The target was a LysR substrate-binding domain-containing protein from Lactobacillus.

Target sequence: MDIALINSLSPINNNHYQSKLLRTNSVKLIVSKQHPLARFDSIDFSNLKDQKFITMNHGFIHRVLFDRYCQVAQIHPPVAYETDNISILLELVKENLGIALVTELAPKGENGIKTINITGVPTLNTYTFIQLRNDVHLTTIQQKILNIINRIKI

Starting minibinder: DDDDEFSITFKFRKPHDDDDDDEAEEKLLKPVAKVLKTLVFMLMGGYFPRPKSHHDDDDDDDPDYYYVPIIVIRADDDTVTLTRFRIRVPVDDD

This is the structural model for those sequences.
Amino acid sequence: MDIALINSLSPINNNHYQSKLLRTNSVKLIVSKQHPLARFDSIDFSNLKDQKFITMNHGFIHRVLFDRYCQVAQIHPPVAYETDNISILLELVKENLGIALVTELAPKGENGIKTINITGVPTLNTYTFIQLRNDVHLTTIQQKILNIINRIKI
Amino acid sequence: DDDDEFSITFKFRKPHDDDDDDEAEEKLLKPVAKVLKTLVFMLMGGYFPRPKSHHDDDDDDDPDYYYVPIIVIRADDDTVTLTRFRIRVPVDDD
């Protein structure tokens, strides 16, 4: 009867559920359009060691991604701000108070932010899955809801 | 727990004439589609907030865990319910 949508750092396997990958979400660097780095389309993450970062608090997927990239690149950039609210993080970046590492959809629709591709580290992604129980017959309304989900364009 | 959970229910009134009119049913699902598009965007963009109901527990700030956001869609003949919540999972558990 139920459909679940999940966004996670790794694929989820469960013998009791069908999982269909809906989208792979890449990780991007965001900066103010006024930031000197805004001139670049890509940057090696290790070159960011002296940059002020804005991060989410621990427990957020964006913080895990930041910590992992820093660990792999063996850099410890200063963290100027931490927040529980991604809209606040985006506003701080827009005001040029620091730079941030987010999934590609987080800054969508924001004026004043430049998105930069990251190199020099292994790619990390988040994954969005649709989950259904195995052997469940879908009702007509459930099938129409799945069609809606599959046609969502971000 | 209750601070994490968010739920919206849509209730439909079927037309009195032919019940198998797919065009009428899709029109009734338009509000569901709009809300669902927004929730999916928030899910993929990381807009779901962390729970705040247990501020004195250090486990909520543990860097070895993160929250996986989930949207559950329950659809019956005359209702659709969208529920948002999160579960806590380890970061690096092999």

All structures and outcomes described here were computed predictions, unverified by measurement.

## Variant 1: positions 41 and 47

The starting binder, the first reference, had phenylalanine 41 changed to tyrosine and tyrosine 47 to histidine. Helix residue Phe41 had contacted target Leu105, Lys108 and Ile154; loop residue Tyr47 had met target Ile86 and Leu90 and hydrogen-bonded to Ala106's backbone. The short version: likely no change in binding. Tyr41 only grazed the target and His47 kept just Ile86, suggesting some latitude here.

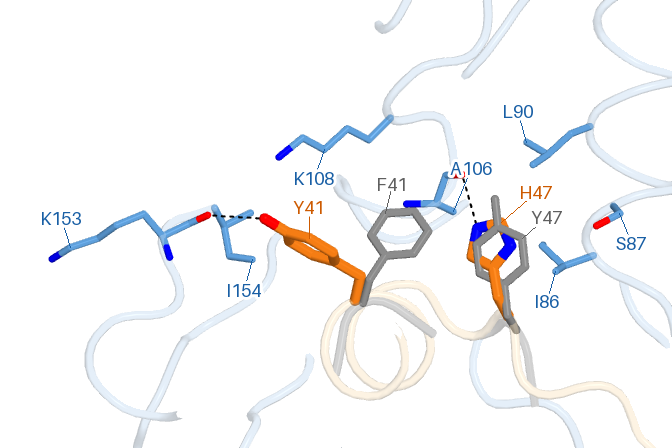
Phenylalanine 41 to tyrosine and tyrosine 47 to histidine (old side chains gray, new orange), with target Ile86, Ala106 and Ile154 in blue. In every panel, a dashed line is a polar contact in that particular model; the discussion ignores those that don't recur across predictions.

## Variant 2: positions 49 and 71

Proline 49 went to tyrosine and isoleucine 71 to valine. Loop residue Pro49 had skimmed target Phe60 and Asp84; Ile71, in the binder's second strand, had paired backbones with target Leu5 and rested against it. Seemingly, predicted affinity was far below the reference's. Val71 kept only the backbone bond, and binder Met44 lost its bond to target Thr103. Neither change was isolated.

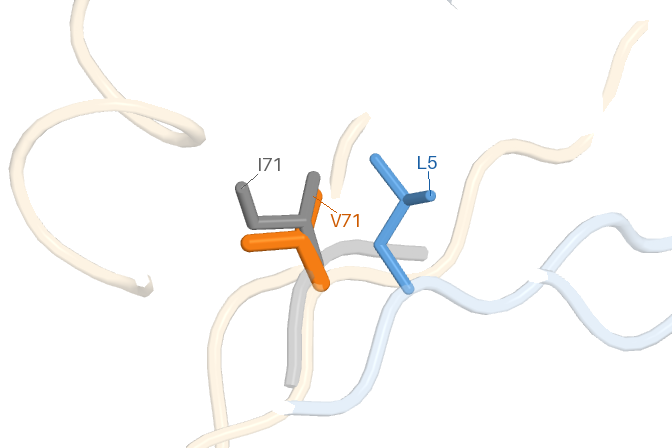
Isoleucine 71 to valine, beside target Leu5.

## Variant 3: positions 63 and 71

Proline 63, a loop residue against target His58, and isoleucine 71, against target Leu5, both went to arginine. Binding was predicted to worsen sharply. The binder could not be placed reliably, leaving its contacts unknown. A charge beside nonpolar Leu5 was one plausible cause, and losing proline's rigidity another.

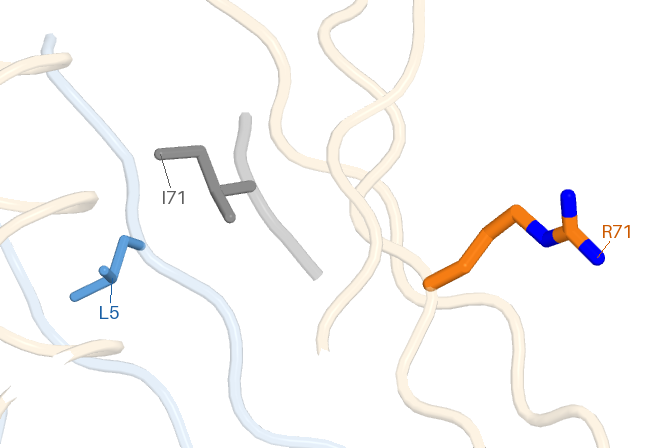
Isoleucine 71 to arginine near target Leu5, with the variant laid onto the earlier pose.

## Variant 4: position 43

Leucine 43 went to lysine. This helix residue had nestled against target Leu5, Ile6 and Asn7, its backbone bonding to Asn7. Once lysine was introduced, the modelled binder became much weaker. The pose shifted, and Lys43 merely brushed target Asn7, Ile61, His62 and Glu104. Burying a charge in leucine's place was probably too costly.

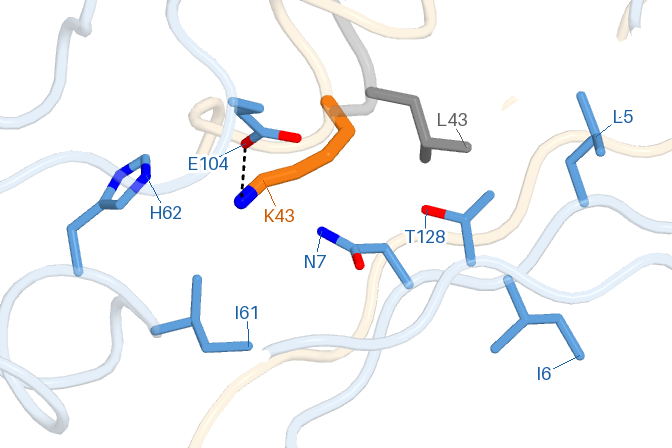
Leucine 43 to lysine, with target Leu5, Asn7, His62 and Glu104.

## Variant 5: positions 71 and 73

Isoleucines 71 and 73 both went to valine. They had paired backbones with, and leaned on, target Leu5 and Ile3 respectively, Ile73 also reaching Ile145. This variant was predicted to bind as well as the reference. Side-chain contact with Leu5 and Ile3 disappeared, but the backbone bonds and Ile145 contact survived and apparently sufficed. That cast suspicion on the tyrosine in variant 2.

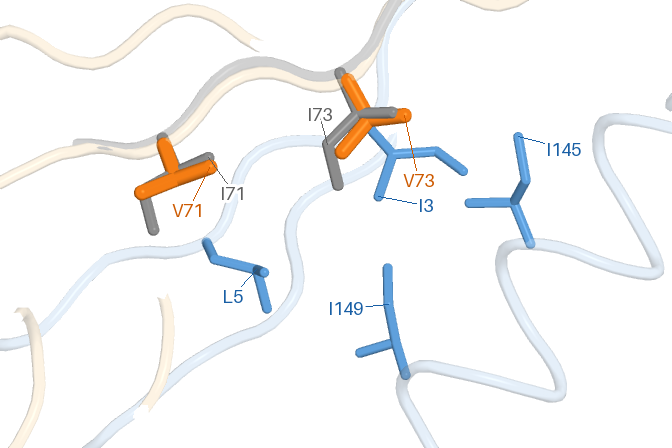
Isoleucines 71 and 73 to valine, with target Ile3, Leu5 and Ile145.

## Variant 6: position 71

Isoleucine 71, the strand partner of target Leu5, went to leucine. In short, binding was likely unchanged. Leu71 preserved both backbone bond and packing, as might be expected of an equally large hydrophobic side chain.

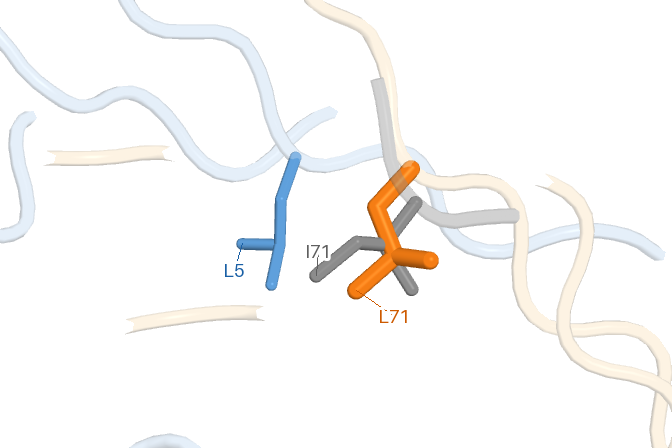
Isoleucine 71 to leucine, beside target Leu5.

## Variant 7: position 94

Aspartate 94, the binder's last residue, went to glutamine. It had made no lasting target contact. Predicted affinity appeared higher than the reference's, and this variant became the reference. Gln94 settled against target Leu9; shedding a charge may have helped the acidic tail approach that nonpolar residue.

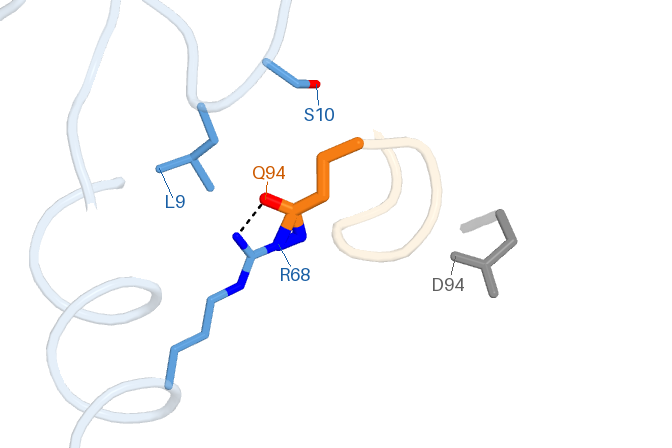
Aspartate 94 to glutamine near target Leu9, Ser10 and Arg68, with the earlier binder laid onto the new pose.

## Variant 8: position 44

Methionine 44 went to phenylalanine. From the helix, it had contacted target Arg23, Leu105 and Thr128, its backbone bonding to Thr103. Computed binding worsened. Phe44 kept Thr128 but otherwise turned to target Leu5, Ile6 and Asn7, while binder Leu43 lost Leu5. The rigid ring probably could not follow methionine's path and crowded its neighbor.

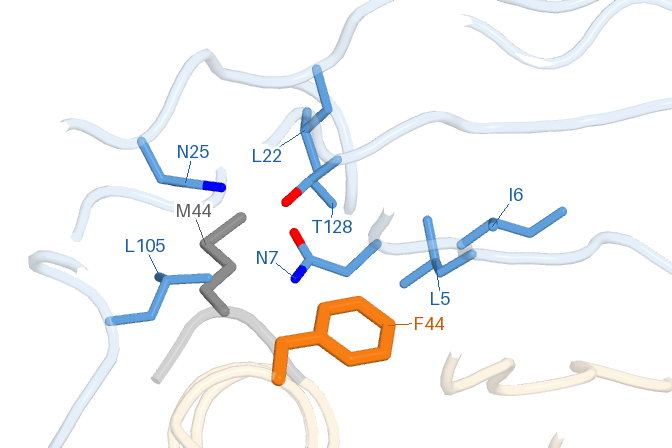
Methionine 44 to phenylalanine, with target Leu5, Asn7, Leu105 and Thr128.

## Variant 9: position 68

Valine 68, a strand residue lying against target Ser8, went to glutamine. With glutamine in place, the binder was predicted to be neither tighter nor weaker. Gln68 made only glancing contacts, and binder Tyr66 lost its hydrogen bond to target Leu9, so neither that bond nor valine's packing seemed essential.

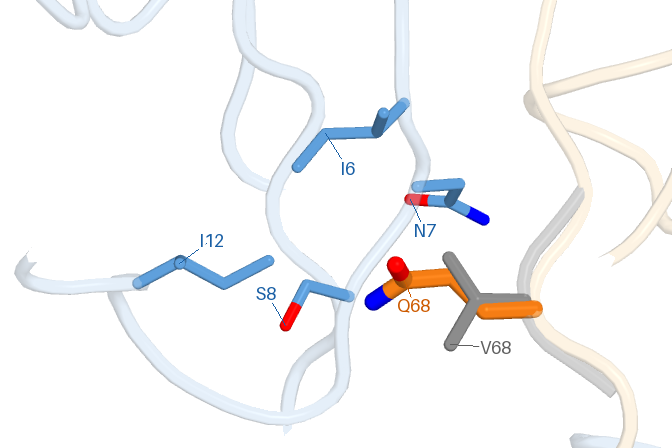
Valine 68 to glutamine, with target Ile6, Asn7, Ser8 and Ile12.

## Variant 10: position 46

Glycine 46, in the loop after the helix, went to arginine. It had lightly touched target His62 and Ile86. The variant was a far weaker predicted binder than the reference. Arg46 gained no firm contact, while binder Met44 and Tyr47 lost their bonds to target Thr103 and Ala106. The loop may have needed glycine's small size or backbone freedom.

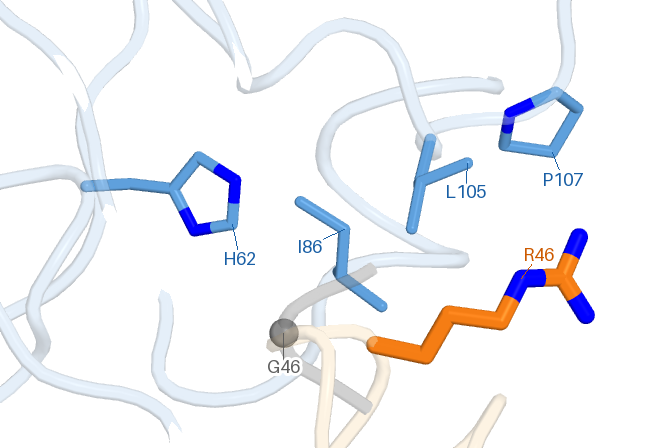
Glycine 46 to arginine, with target His62, Ile86, Leu105 and Pro107.

## Variant 11: positions 22 and 66

Aspartate 22 went to isoleucine and tyrosine 66 to asparagine. Helix residue Asp22 had formed a salt bridge with target Lys144; strand residue Tyr66 had lain among target Leu9, Gly59, Ile61 and Val64. The short version: likely much worse binding. Neither replacement held a steady contact, and binder Tyr67 lost its backbone pairing with target Gly59. Removing the ring plausibly loosened this strand end, though the lost salt bridge could also have mattered.

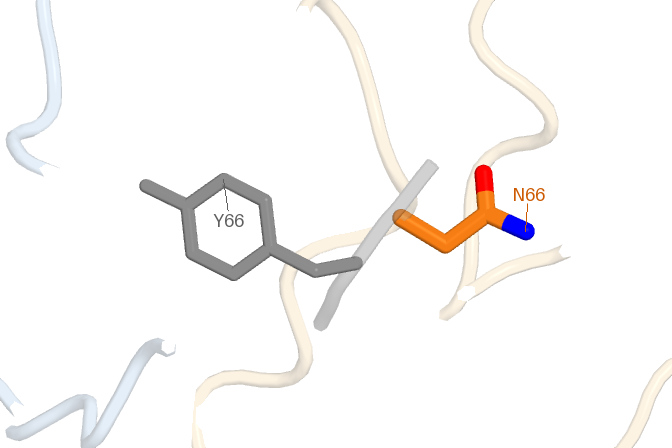
Tyrosine 66 to asparagine, with the earlier binder laid onto the new pose and no target residue near enough to draw.

## Variant 12: position 73

Isoleucine 73, which had contacted target Ile3 and Ile145, went to threonine. Modelled affinity seemed far lower than the reference's. Thr73 kept the same contacts as the similarly sized valine in variant 5, although binder Pro69 lost its backbone pairing with target Asn7. The likely problem was a hydroxyl in nonpolar surroundings.

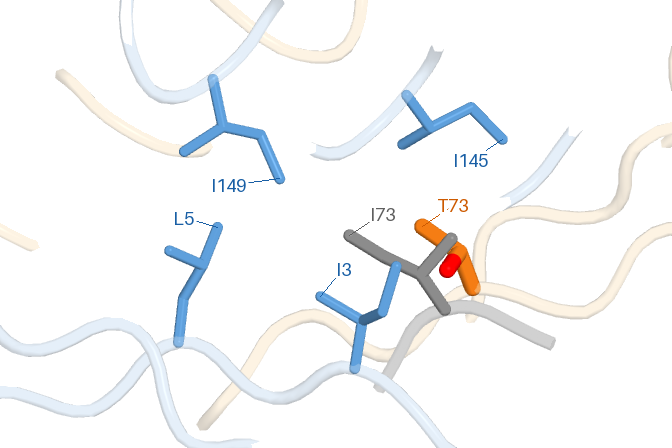
Isoleucine 73 to threonine, with target Ile3, Leu5, Ile145 and Ile149.

## Variant 13: position 68

Valine 68, against target Ser8, went to isoleucine. Predicted binding held. Like glutamine, Ile68 only skimmed target Ile6, Asn7 and Ser8, again suggesting that this side chain contributed little.

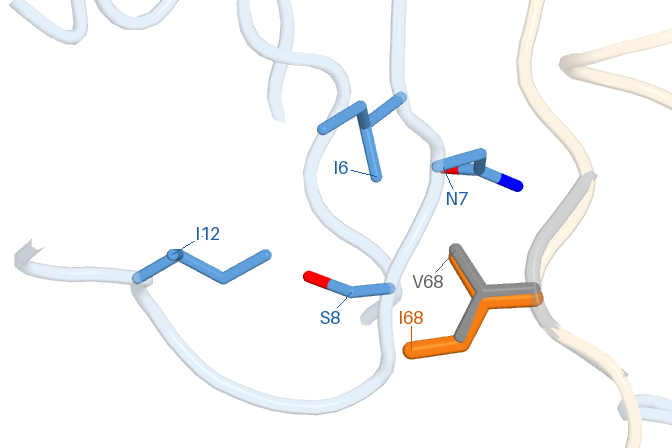
Valine 68 to isoleucine, with target Ile6, Asn7, Ser8 and Ile12.

## Variant 14: positions 26 and 40

In the helix, glutamate 26 went to aspartate and valine 40 to methionine. Glu26 had grazed target Lys144, and Val40 had contacted target Ile152. Once both were introduced, the modelled binder became tighter, and it took over as the reference. Asp26 formed a salt bridge with Lys144, while the longer Met40 spanned target Leu5, Ile152 and Ile154. Charge pairing, fuller hydrophobic packing or both could have been responsible.

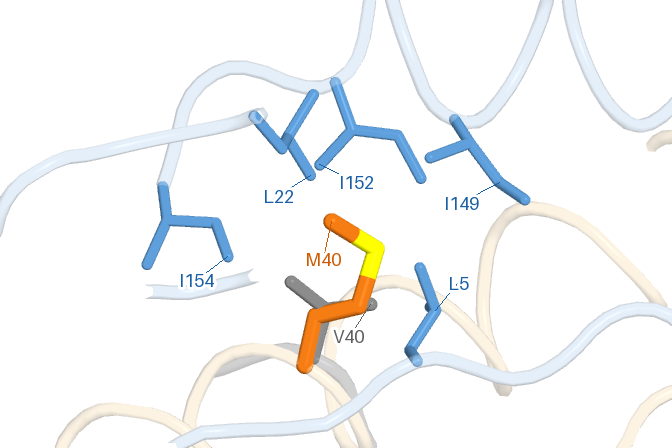
Valine 40 to methionine, with target Leu5, Ile152 and Ile154.

## Variant 15: positions 50 and 70

Arginine 50 went to lysine and isoleucine 70 to alanine. Loop residue Arg50 had touched target Phe60, bonded to His58's backbone and paired with Asp84's charge; strand residue Ile70 had touched target Ile6. This variant was expected to bind as effectively as the reference. Lys50 kept only Phe60 and Ala70 still reached Ile6, so arginine's polar bonds and isoleucine's bulk appeared dispensable.

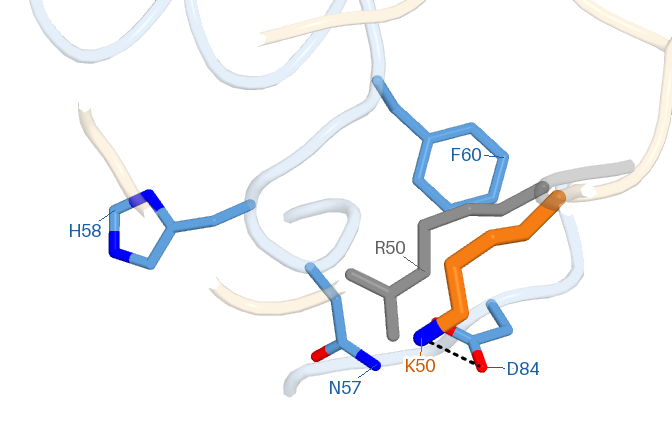
Arginine 50 to lysine, with target His58, Phe60 and Asp84.

## Variant 16: positions 46 and 50

Glycine 46, near target His62 and Ile86, went to arginine, and arginine 50, engaging target His58, Phe60 and Asp84, to lysine. In brief, binding was likely worse. Arg46 now formed a salt bridge with target Glu110 and bonded to the Ala106 and Lys108 backbones, but binder Phe41 and Tyr47 lost target Leu105 and Ile86 respectively. Given variants 10 and 15, disruption by Arg46 probably outweighed its new bonds.

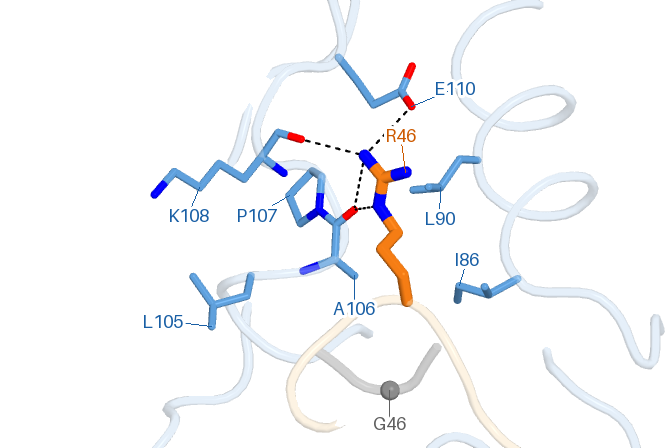
Glycine 46 to arginine near target Ala106, Lys108 and Glu110, with the earlier binder laid onto the new pose.

## Variant 17: position 44

Methionine 44, still against target Arg23, Leu105 and Thr128, went to phenylalanine, now alongside binder Met40. Predicted affinity appeared far below the reference's. The ring again turned toward target Leu5, Ile6 and Asn7, forfeiting the Thr103 bond. With Met40 also reaching Leu5, crowding may have increased.

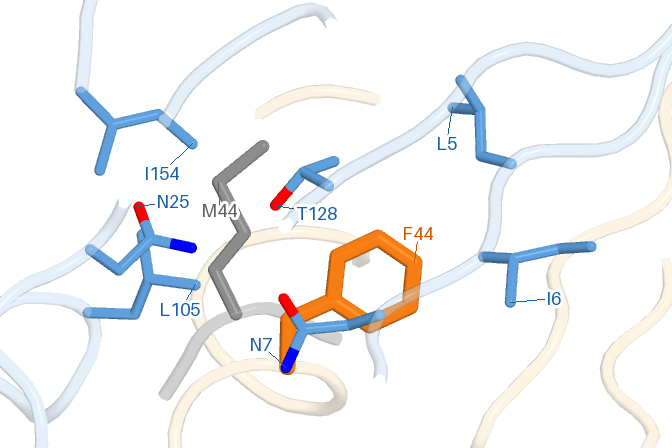
Methionine 44 to phenylalanine, with target Leu5, Asn7, Leu105 and Thr128.

## Variant 18: position 37

Lysine 37 went to glutamate. This helix residue had rested on target Ile152 and bonded to Lys153's backbone. Computed binding held. Glu37 lost the bond but kept the packing, suggesting that charge mattered little here.

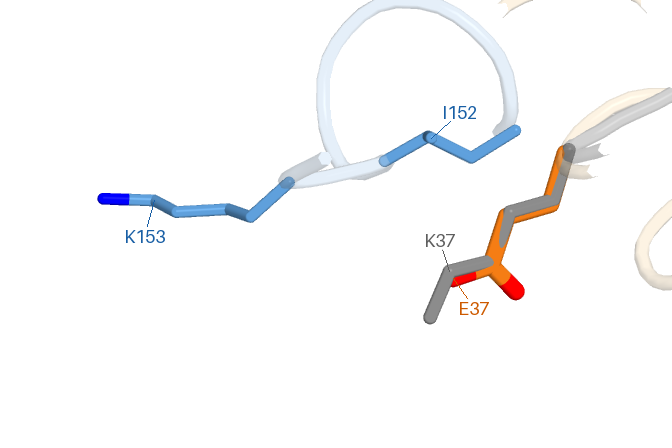
Lysine 37 to glutamate, with target Ile152 and Lys153.

## The design and the target's preferences

The best predicted binder was variant 14, carrying glutamate 26 to aspartate, valine 40 to methionine and aspartate 94 to glutamine. Its interface was confidently modelled, with binder Gln94 now against target Ser10.

Final sequence: DDDDEFSITFKFRKPHDDDDDDEAEDKLLKPVAKVLKTLMFMLMGGYFPRPKSHHDDDDDDDPDYYYVPIIVIRADDDTVTLTRFRIRVPVDDQ

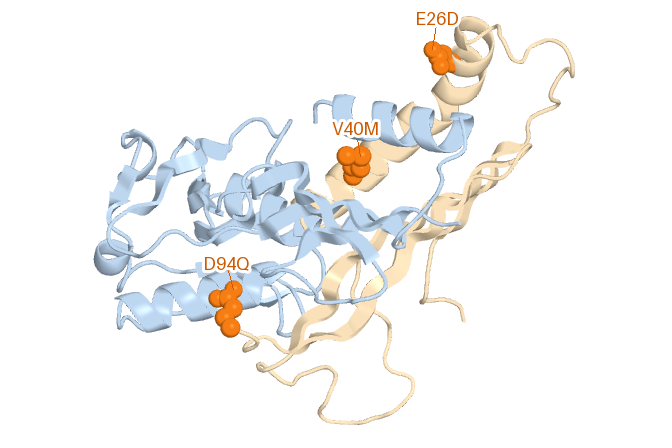
The final complex, with the target pale blue, the binder pale orange and side chains differing from the start as orange spheres.

The predictions favored a binder strand pairing its backbone with target Ile3, Leu5 and Asn7, with nonpolar side chains at binder positions 71 and 73 and probably tyrosine at 66. On the helix, they favored leucine at 43 and flexible methionine at 44. Methionine at 40, reaching target Leu5 and Ile154, and aspartate at 26, facing target Lys144, were favored as a pair. Glycine suited binder position 46, and neutral glutamine suited 94.

Binder positions 37, 41, 47, 50, 68 and 70 tolerated the replacements tried. The predictions argued against lysine at 43, phenylalanine at 44, arginine at 46 and threonine at 73. Tyrosine at 49, arginine at 63 or 71, isoleucine at 22 and asparagine at 66 were also suspect, but appeared only in paired changes.